# Side-chain swaps in a minibinder against chorismate lyase

The target is chorismate lyase from Nitrososphaerota.

Target sequence: MVVEIGKIAQTLLDTPVGYVEETLSSIIRKPVYLNVVEQNSLHDTRYVRKVIIGHGQFPILRAIVKFDSENLPREVMTGLLQKKESIGNILRKNNITTERHVVALNFDSTRKTVTRDYHILCRDSLWFEVSEEIRLDFLSACQNS

Starting binder sequence: MILKKKKYKMKDKDGDEVDVTSIEDKEKGKRKLIIISPKNGLKITVFGLPDEELIKYVYDNFL

The predicted pose of the binder on its target:
């Protein structure tokens, strides 16, 4: 378990922006789904988006994404408002290059979770604040089924 | 609950200082490490039973 946690964490941390689905699918060797479970305007132009990536009955990853529609191109907002695609896929479809700046990494061996807090930047402009929580126990369960 | 807290500095791969806070619960044999890199603002937390390989890995690759 401990060695496996390190390998999984490395794989996730090395994942390029927008490839989390593919990385999780590769780890478990099975397809994953992405589900936008909430996307609401909190205050004026500011939004909170909640996403689950999972396999079968296991919600492996939960993400909370914060963004401001005033900071985003219209084509990116159009994609977000459809509530169907990952941020990465929306950015790729629009040929937009971004950078990820990881703010925090948390490894909890008791809860068996890895969390990442990171910013997605375009030309030094903050586009997304992302908080991801990955259930390593669910990953392992999917991997062994 | 008996907590032992230590604060110290380490060097990252580039020779820049990082701040380390170690909190140990000696009764449960569990440790929490909080590593903060002032250079890039990165915060890394490791909680639970210490994994020397994971800690070394985090240090080698992200510090």
């Amino acid at each position: 378990m401990v060695v496996e946690i390190g390998k999984i964490a490395q794989t996730l941390l090395d994942t390029p922006v927008g490839y989390v689905e593919e990385t999780l699918s590769s780890i478990i060797r099975k397809p994953v789904y992405l589900n936008v479970v909430e996307q609401n305007s909190l205050h004026d132009t500011r939004y909170v988006r909640k996403v689950i990536i999972g396999h079968g009955q296991f919600p492996i990853l939960r993400a909370i994404v914060k963004f401001d529609s005033e900071n985003l191109p219209r084509e990116v907002m159009t994609g977000l408002l459809q509530k169907k695609e990952s941020i990465g896929n929306i950015l790729r479809k629009n040929n937009i290059t971004t950078e990820r700046h990881v703010v925090a990494l948390n490894f909890d061996s008791t809860r068996k979770t890895v969390t990442r807090d990171y910013h997605i930047l375009c030309r030094d402009s903050l586009w997304f604040e992302v908080s991801e929580e990955i259930r390593l126990d669910f990953l392992s369960a999917c991997q062994n089924s | 609950m008996i907590l032992k807290k230590k604060k110290y500095k380490m060097k990252d791969k580039d020779g820049d200082e990082v701040d380390v806070t170690s909190i140990e619960d000696k009764e449960k044999g569990k440790r929490k490490l909080i590593i903060i890199s002032p250079k890039n603002g990165l915060k890394i937390t490791v909680f639970g039973l210490p994994d020397e390989e994971l800690i070394k890995y985090v240090y080698d690759n992200f510090l």

All structures and changes in binding described here are computed predictions, not laboratory measurements.

## 1. F62H

Swapping binder F62 for histidine leaves predicted affinity about the same, so the starting design remains the running best. F62, in the binder's helix, rests against target L13. Histidine keeps that contact and also packs against and hydrogen-bonds to target Q10, with no evident net benefit.

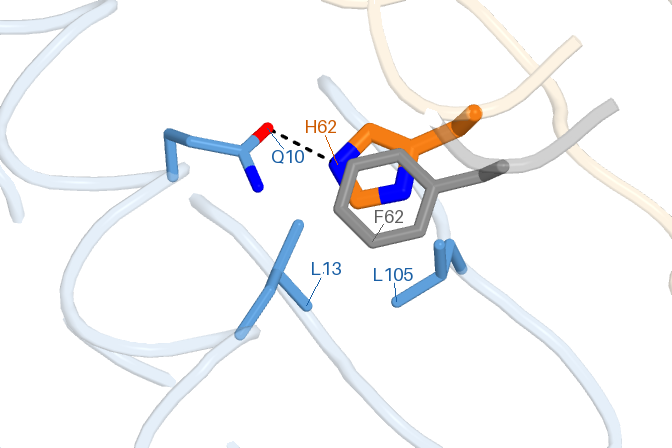
F62H beside target Q10, L13 and L105, with the old side chain in gray, the new one in orange and target residues in blue. These views use one predicted model apiece and draw its polar contacts as dashes; the text follows the consensus of the predictions, so the two can differ.

## 2. K43M

K43M is computed to be roughly neutral and is not kept. In the binder's fourth strand, K43 forms backbone hydrogen bonds with target V103 and L105 and touches A104. Methionine preserves the bonds but loses the A104 contact, while binder L42 gains one with target V103. The backbone pairing probably matters more here than the side chain.

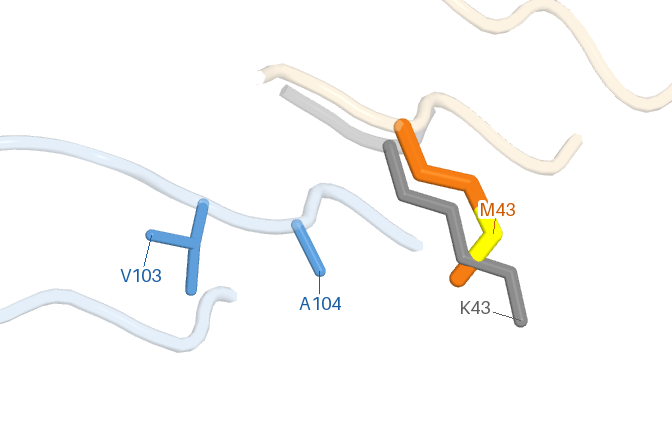
K43M with target V103 and A104.

## 3. I44P

With I44P, the binder is less likely to bind, by the model. Its I44 lies against target L105 and F107, whereas the variant cannot be placed reliably. Proline lacks an amide hydrogen and restricts the backbone, so it plausibly distorts the strand that pairs with the target.

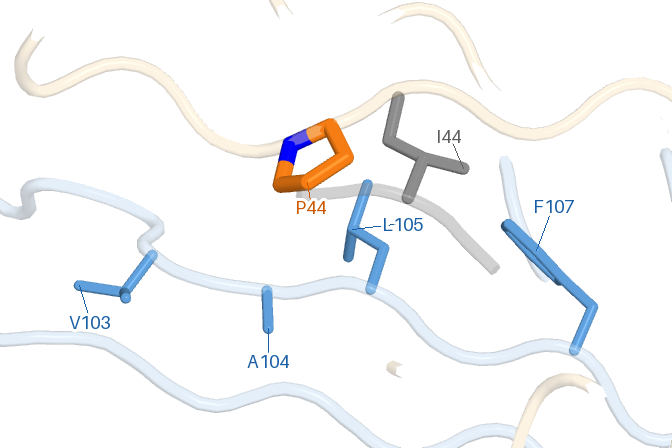
I44P laid onto the earlier design's pose, with target V103, A104, L105 and F107.

## 4. L49K

The modelled interface improves with L49K, and this variant becomes the running best. Leucine in this binder loop only grazes target S109, and lysine only grazes S109 and T110. Such marginal contacts do not explain the gain, although a charged side chain may suit the polar rim of the site better than a hydrophobic one.

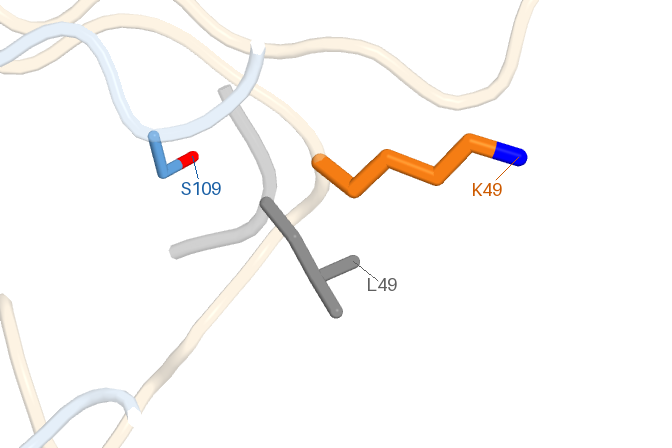
L49K near target S109.

## 5. K30L

Predicted affinity is higher with K30L, which joins L49K in the running best. Position 30 lies in the binder's third strand, where both lysine and leucine just brush target T110. The contacts leave the result unexplained; leucine might improve packing within the binder.

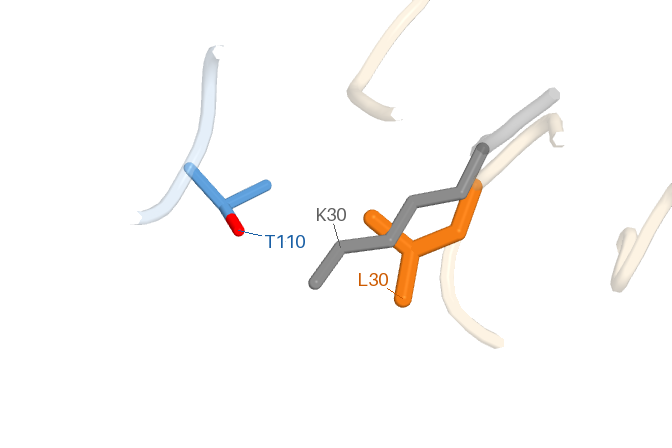
K30L near target T110.

## 6. F62D

F62D is computed to be strongly unfavorable. In the running best, the phenylalanine ring nestles among target A9, Q10, L13, L105 and F107. Aspartate makes no lasting contact, and the binder shifts: its L42 leaves target A104, and its Y57 loses both packing with target K7 and a hydrogen bond to Q10. A short, charged group appears ill suited to this largely hydrophobic patch.

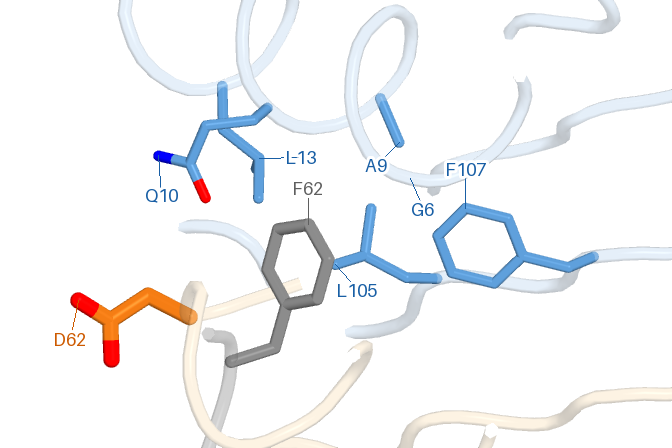
F62D among target A9, Q10, L13, L105 and F107.

## 7. L42G

Predicted affinity is far lower with L42G. Leucine, on the binder's fourth strand, covers target V102, V103 and A104, and the glycine variant has no dependable modelled placement. Removing the side chain probably sacrifices hydrophobic packing and loosens this end of the strand.

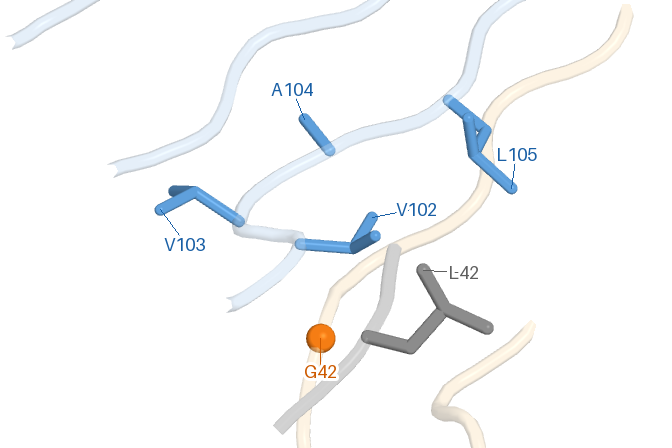
L42G opposite target V102, V103, A104 and L105.

## 8. L54Q

The modelled interface deteriorates with L54Q. From the binder's helix, L54 reaches a nonpolar cluster formed by target V2, I5 and F107. Glutamine retains only a glancing contact with I5, suggesting that a polar amide cannot stand in for leucine's branched hydrocarbon.

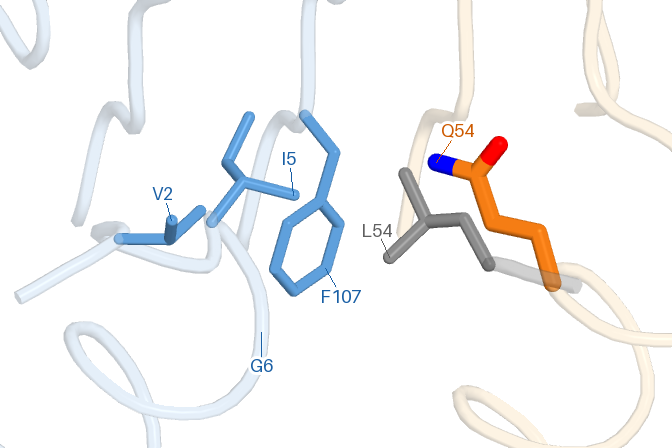
L54Q with target V2, I5, G6 and F107.

## 9. L54D

L54D lowers predicted affinity. Of leucine's partners on the target, aspartate keeps V2 and loses I5 and F107. Binder Y57 trades its hydrogen bond to target Q10 for bonds to the G6 and K7 backbone, while binder V58 and F62 lose target F107 and A9, respectively. The new polar bonds apparently do not make up for the lost hydrophobic packing.

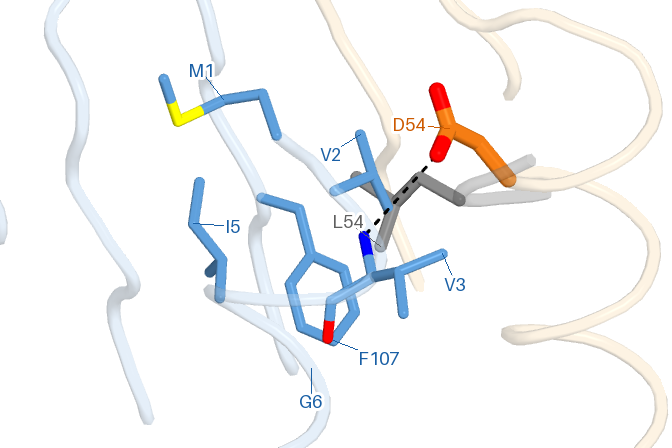
L54D with target V2, I5, G6 and F107.

## 10. L54W

By the model, the L54W variant is less likely to bind. Tryptophan still meets target I5 and F107 but gives up V2. Binder Y57 gains a hydrogen bond to the target G6 backbone and loses contact with K7, and binder N61 parts from target Q10. Taken with the glutamine and aspartate swaps, this suggests that both leucine's size and its nonpolar character matter.

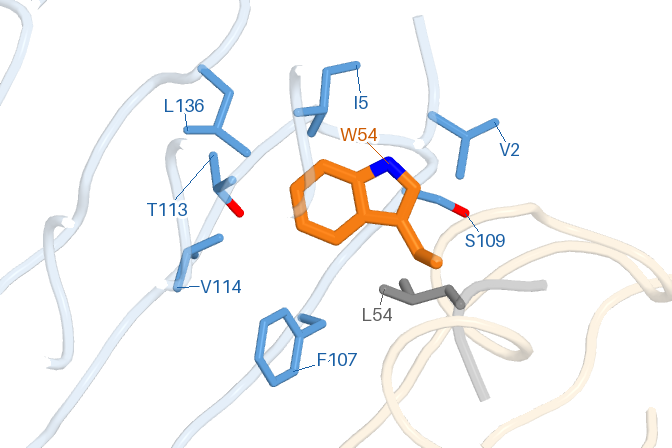
L54W with target V2, I5, F107 and nearby residues.

## 11. F47L

F47L is computed to be unfavorable. At this position in the binder's fourth strand, either residue forms backbone hydrogen bonds with target F107 and S109 and lies against D108. Leucine, however, loses the packing with target T110, so the longer reach of the aromatic ring may be what counts.

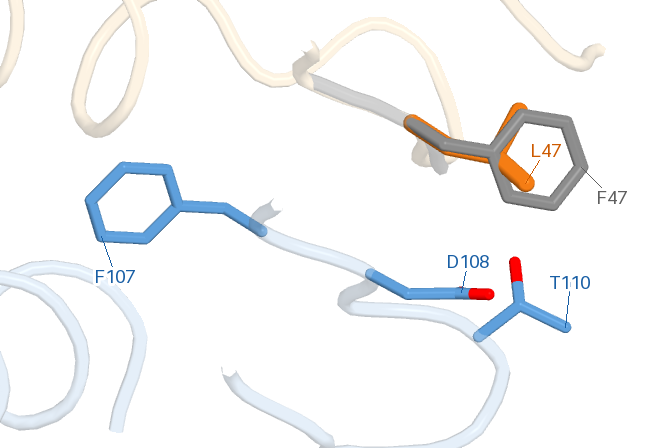
F47L beside target F107, D108 and T110.

## 12. D51E

Predicted affinity falls sharply with D51E. Aspartate, in a binder loop, touches target V2, while the glutamate variant yields no trustworthy pose. The charge is unchanged, and that contact hardly explains so large an effect. Aspartate often caps the start of a helix, and the longer glutamate may fail in such a role.

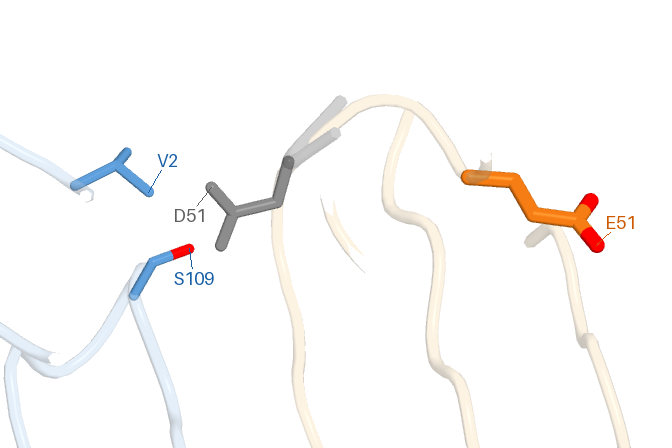
D51E laid onto the earlier design's pose, with target V2 and S109.

## 13. F62R

With F62R, the modelled interface deteriorates. Arginine holds on to target L13 but loses the ring's contacts with A9, Q10, L105 and F107, and binder L42 separates from target A104. Charge again seems a poor match for this patch, though arginine's aliphatic stem may explain why it fares less badly than aspartate.

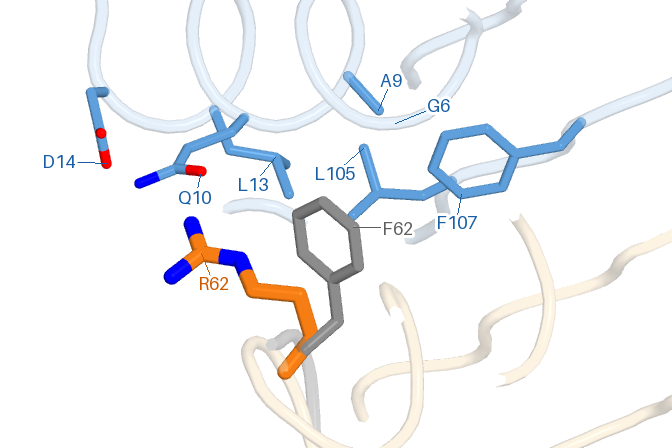
F62R among target A9, Q10, L13, D14, L105 and F107.

## 14. F62H

Made on the K30L+L49K background, F62H raises predicted affinity and enters the running best. Histidine keeps target L13 and L105 while giving up A9, Q10 and F107. Binder Y57 now packs against target F107 and hydrogen-bonds to the G6 backbone, losing its contact with K7.

A compact, mostly uncharged ring may cover the patch adequately while letting Y57 settle more favorably. The same swap makes no clear difference in variant 1, so its value appears to depend on the rest of the binder.

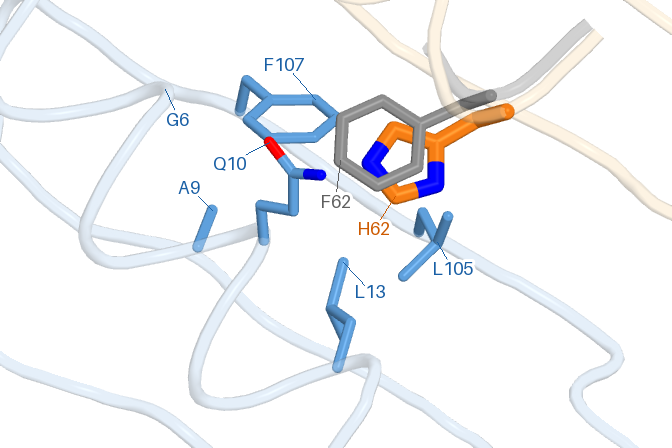
F62H among target G6, A9, Q10, L13, L105 and F107.

## 15. Y57S

Y57S makes binding less likely, by the model. This tyrosine in the binder's helix packs against target G6, Q10 and F107 and hydrogen-bonds to G6 and Q10. Serine has no persistent contact, probably because it is too short to bridge the target's helix and strand. Binder F47 also loses target T110, although the binder K49 backbone gains a hydrogen bond to target S109.

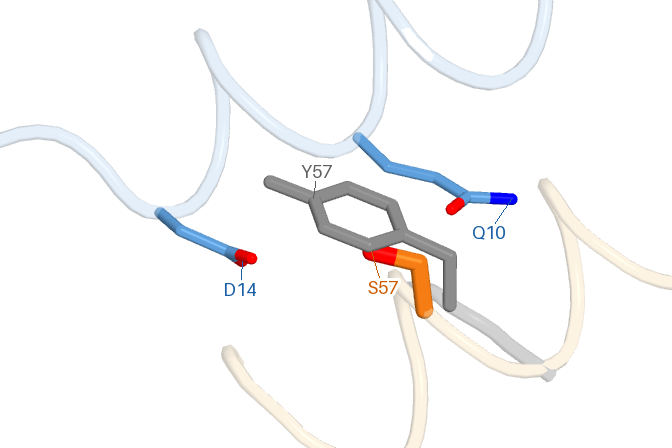
Y57S with target Q10 and D14, the old binder laid onto the new pose.

## 16. L30A

The modelled interface deteriorates markedly with L30A. Leucine only skims target T110, and alanine makes no consistent contact. Other losses occur at a distance: binder F47 leaves target T110, and binder Y57 leaves target F107. Since leucine outperforms both lysine and alanine, its hydrophobic bulk may support the residues that do face the target.

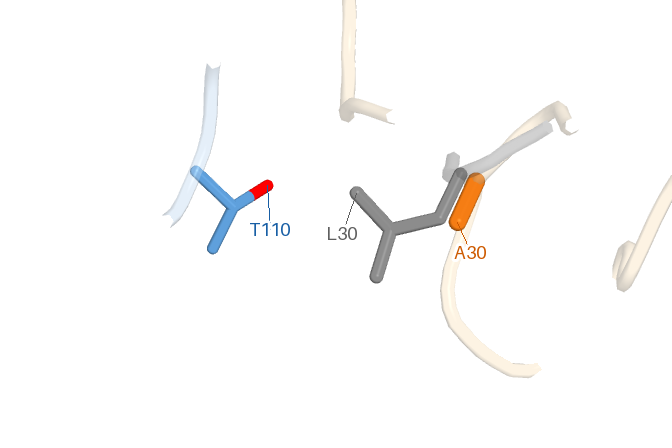
L30A near target T110.

## 17. L42W

L42W is computed to be highly unfavorable. Where leucine spans target V102, V103 and A104, tryptophan meets only V103, and a new hydrogen bond from the binder K49 backbone to target S109 does not compensate. As glycine also fares badly, this surface seems to need a medium-sized hydrophobic side chain.

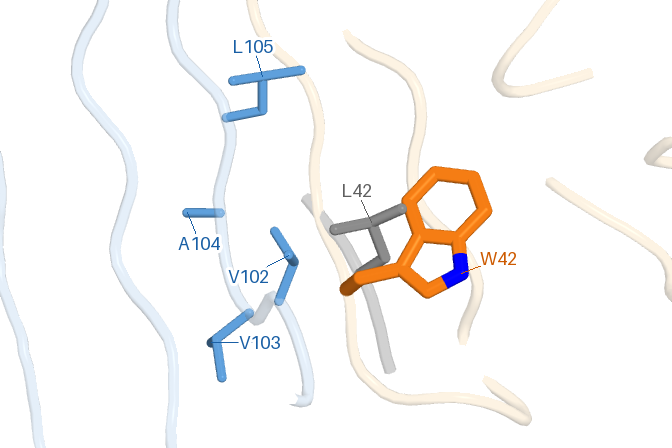
L42W opposite target V102, V103, A104 and L105.

## 18. G48S

Predicted affinity is much lower with G48S. Glycine, at the end of the binder's fourth strand, lightly touches target S109 and T110; serine grazes only S109. Binder L30 gains packing with target T110, while binder V58 loses target F107. These modest changes do not readily account for the drop, which may reflect a need for glycine's small size or backbone freedom.

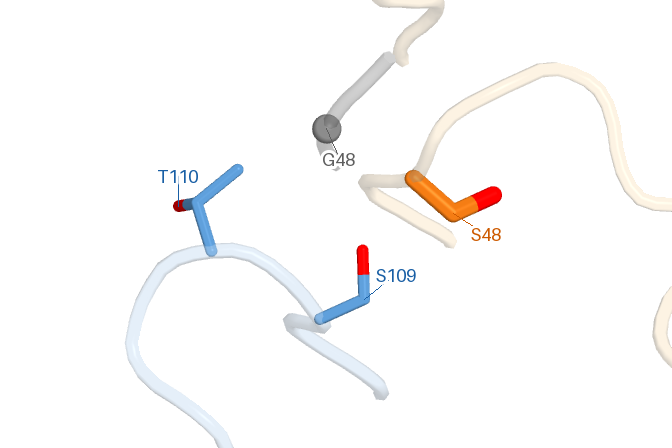
G48S beside target S109 and T110.

## 19. F47P

The F47P variant is far less likely to bind, by the model, and is not kept. Binder F47 pairs through its backbone with target F107 and S109 and packs against D108 and T110; with proline, no reliable arrangement emerges. Proline removes both the aromatic ring and a backbone hydrogen-bond donor, which may be why it costs more than leucine.

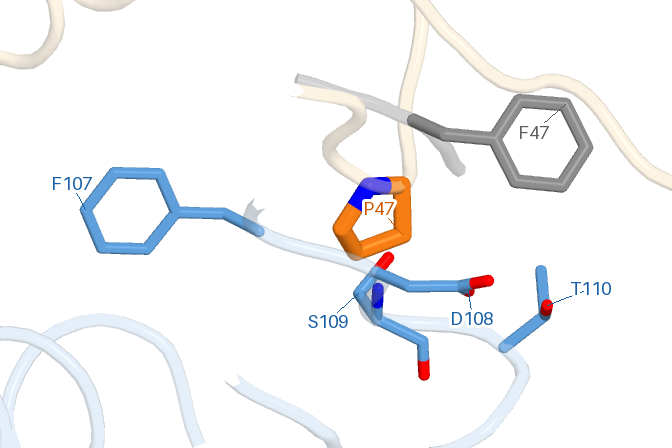
F47P laid onto the earlier design's pose, with target F107, D108, S109 and T110.

## Final design and predicted preferences of the target

The best design overall is K30L+L49K+F62H. Its interface is modelled with confidence, and its predicted affinity is far higher than that of the starting binder.

Final binder sequence: MILKKKKYKMKDKDGDEVDVTSIEDKEKGLRKLIIISPKNGLKITVFGKPDEELIKYVYDNHL

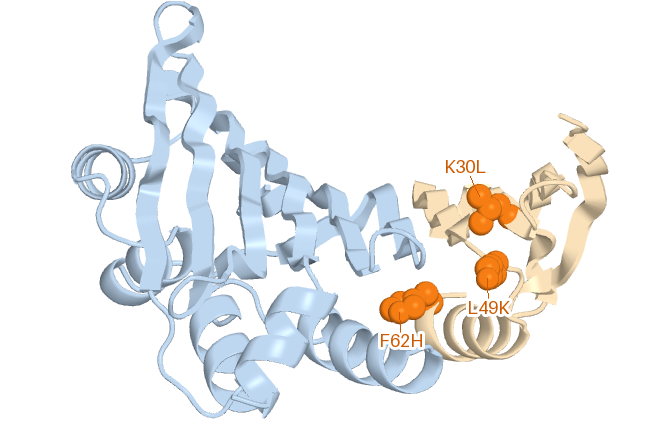
The whole final complex, with the target in pale blue, the binder in pale orange and the side chains changed by K30L+L49K+F62H as orange spheres.

The predictions favor a binder strand that pairs with the target from V103 to S109, through the backbone of binder K43, T45 and F47. Along it, they favor a medium-sized hydrophobic residue at 42 over target V102 to A104, isoleucine at 44 against target F107, and an aromatic ring at 47 reaching target T110. Binder position 43 accepts either lysine or methionine.

The binder's helix supplies the rest of the interface. Here the model prefers leucine at 54 near target V2, tyrosine at 57 bridging target G6, Q10 and F107, and a ring at 62 against target L13 and L105, with histidine best in the final background. Binder E53 and V58 add packing against target V2 and F107, respectively. At the margins, binder L30, G48, K49 and D51 are favored despite little direct contact.

The predictions argue against proline in the binder's pairing strand, charged side chains at 62, polar or oversized ones at 54, and glycine or tryptophan at 42. They likewise disfavor trimming binder L30, F47 or Y57, or enlarging G48 or D51 even slightly.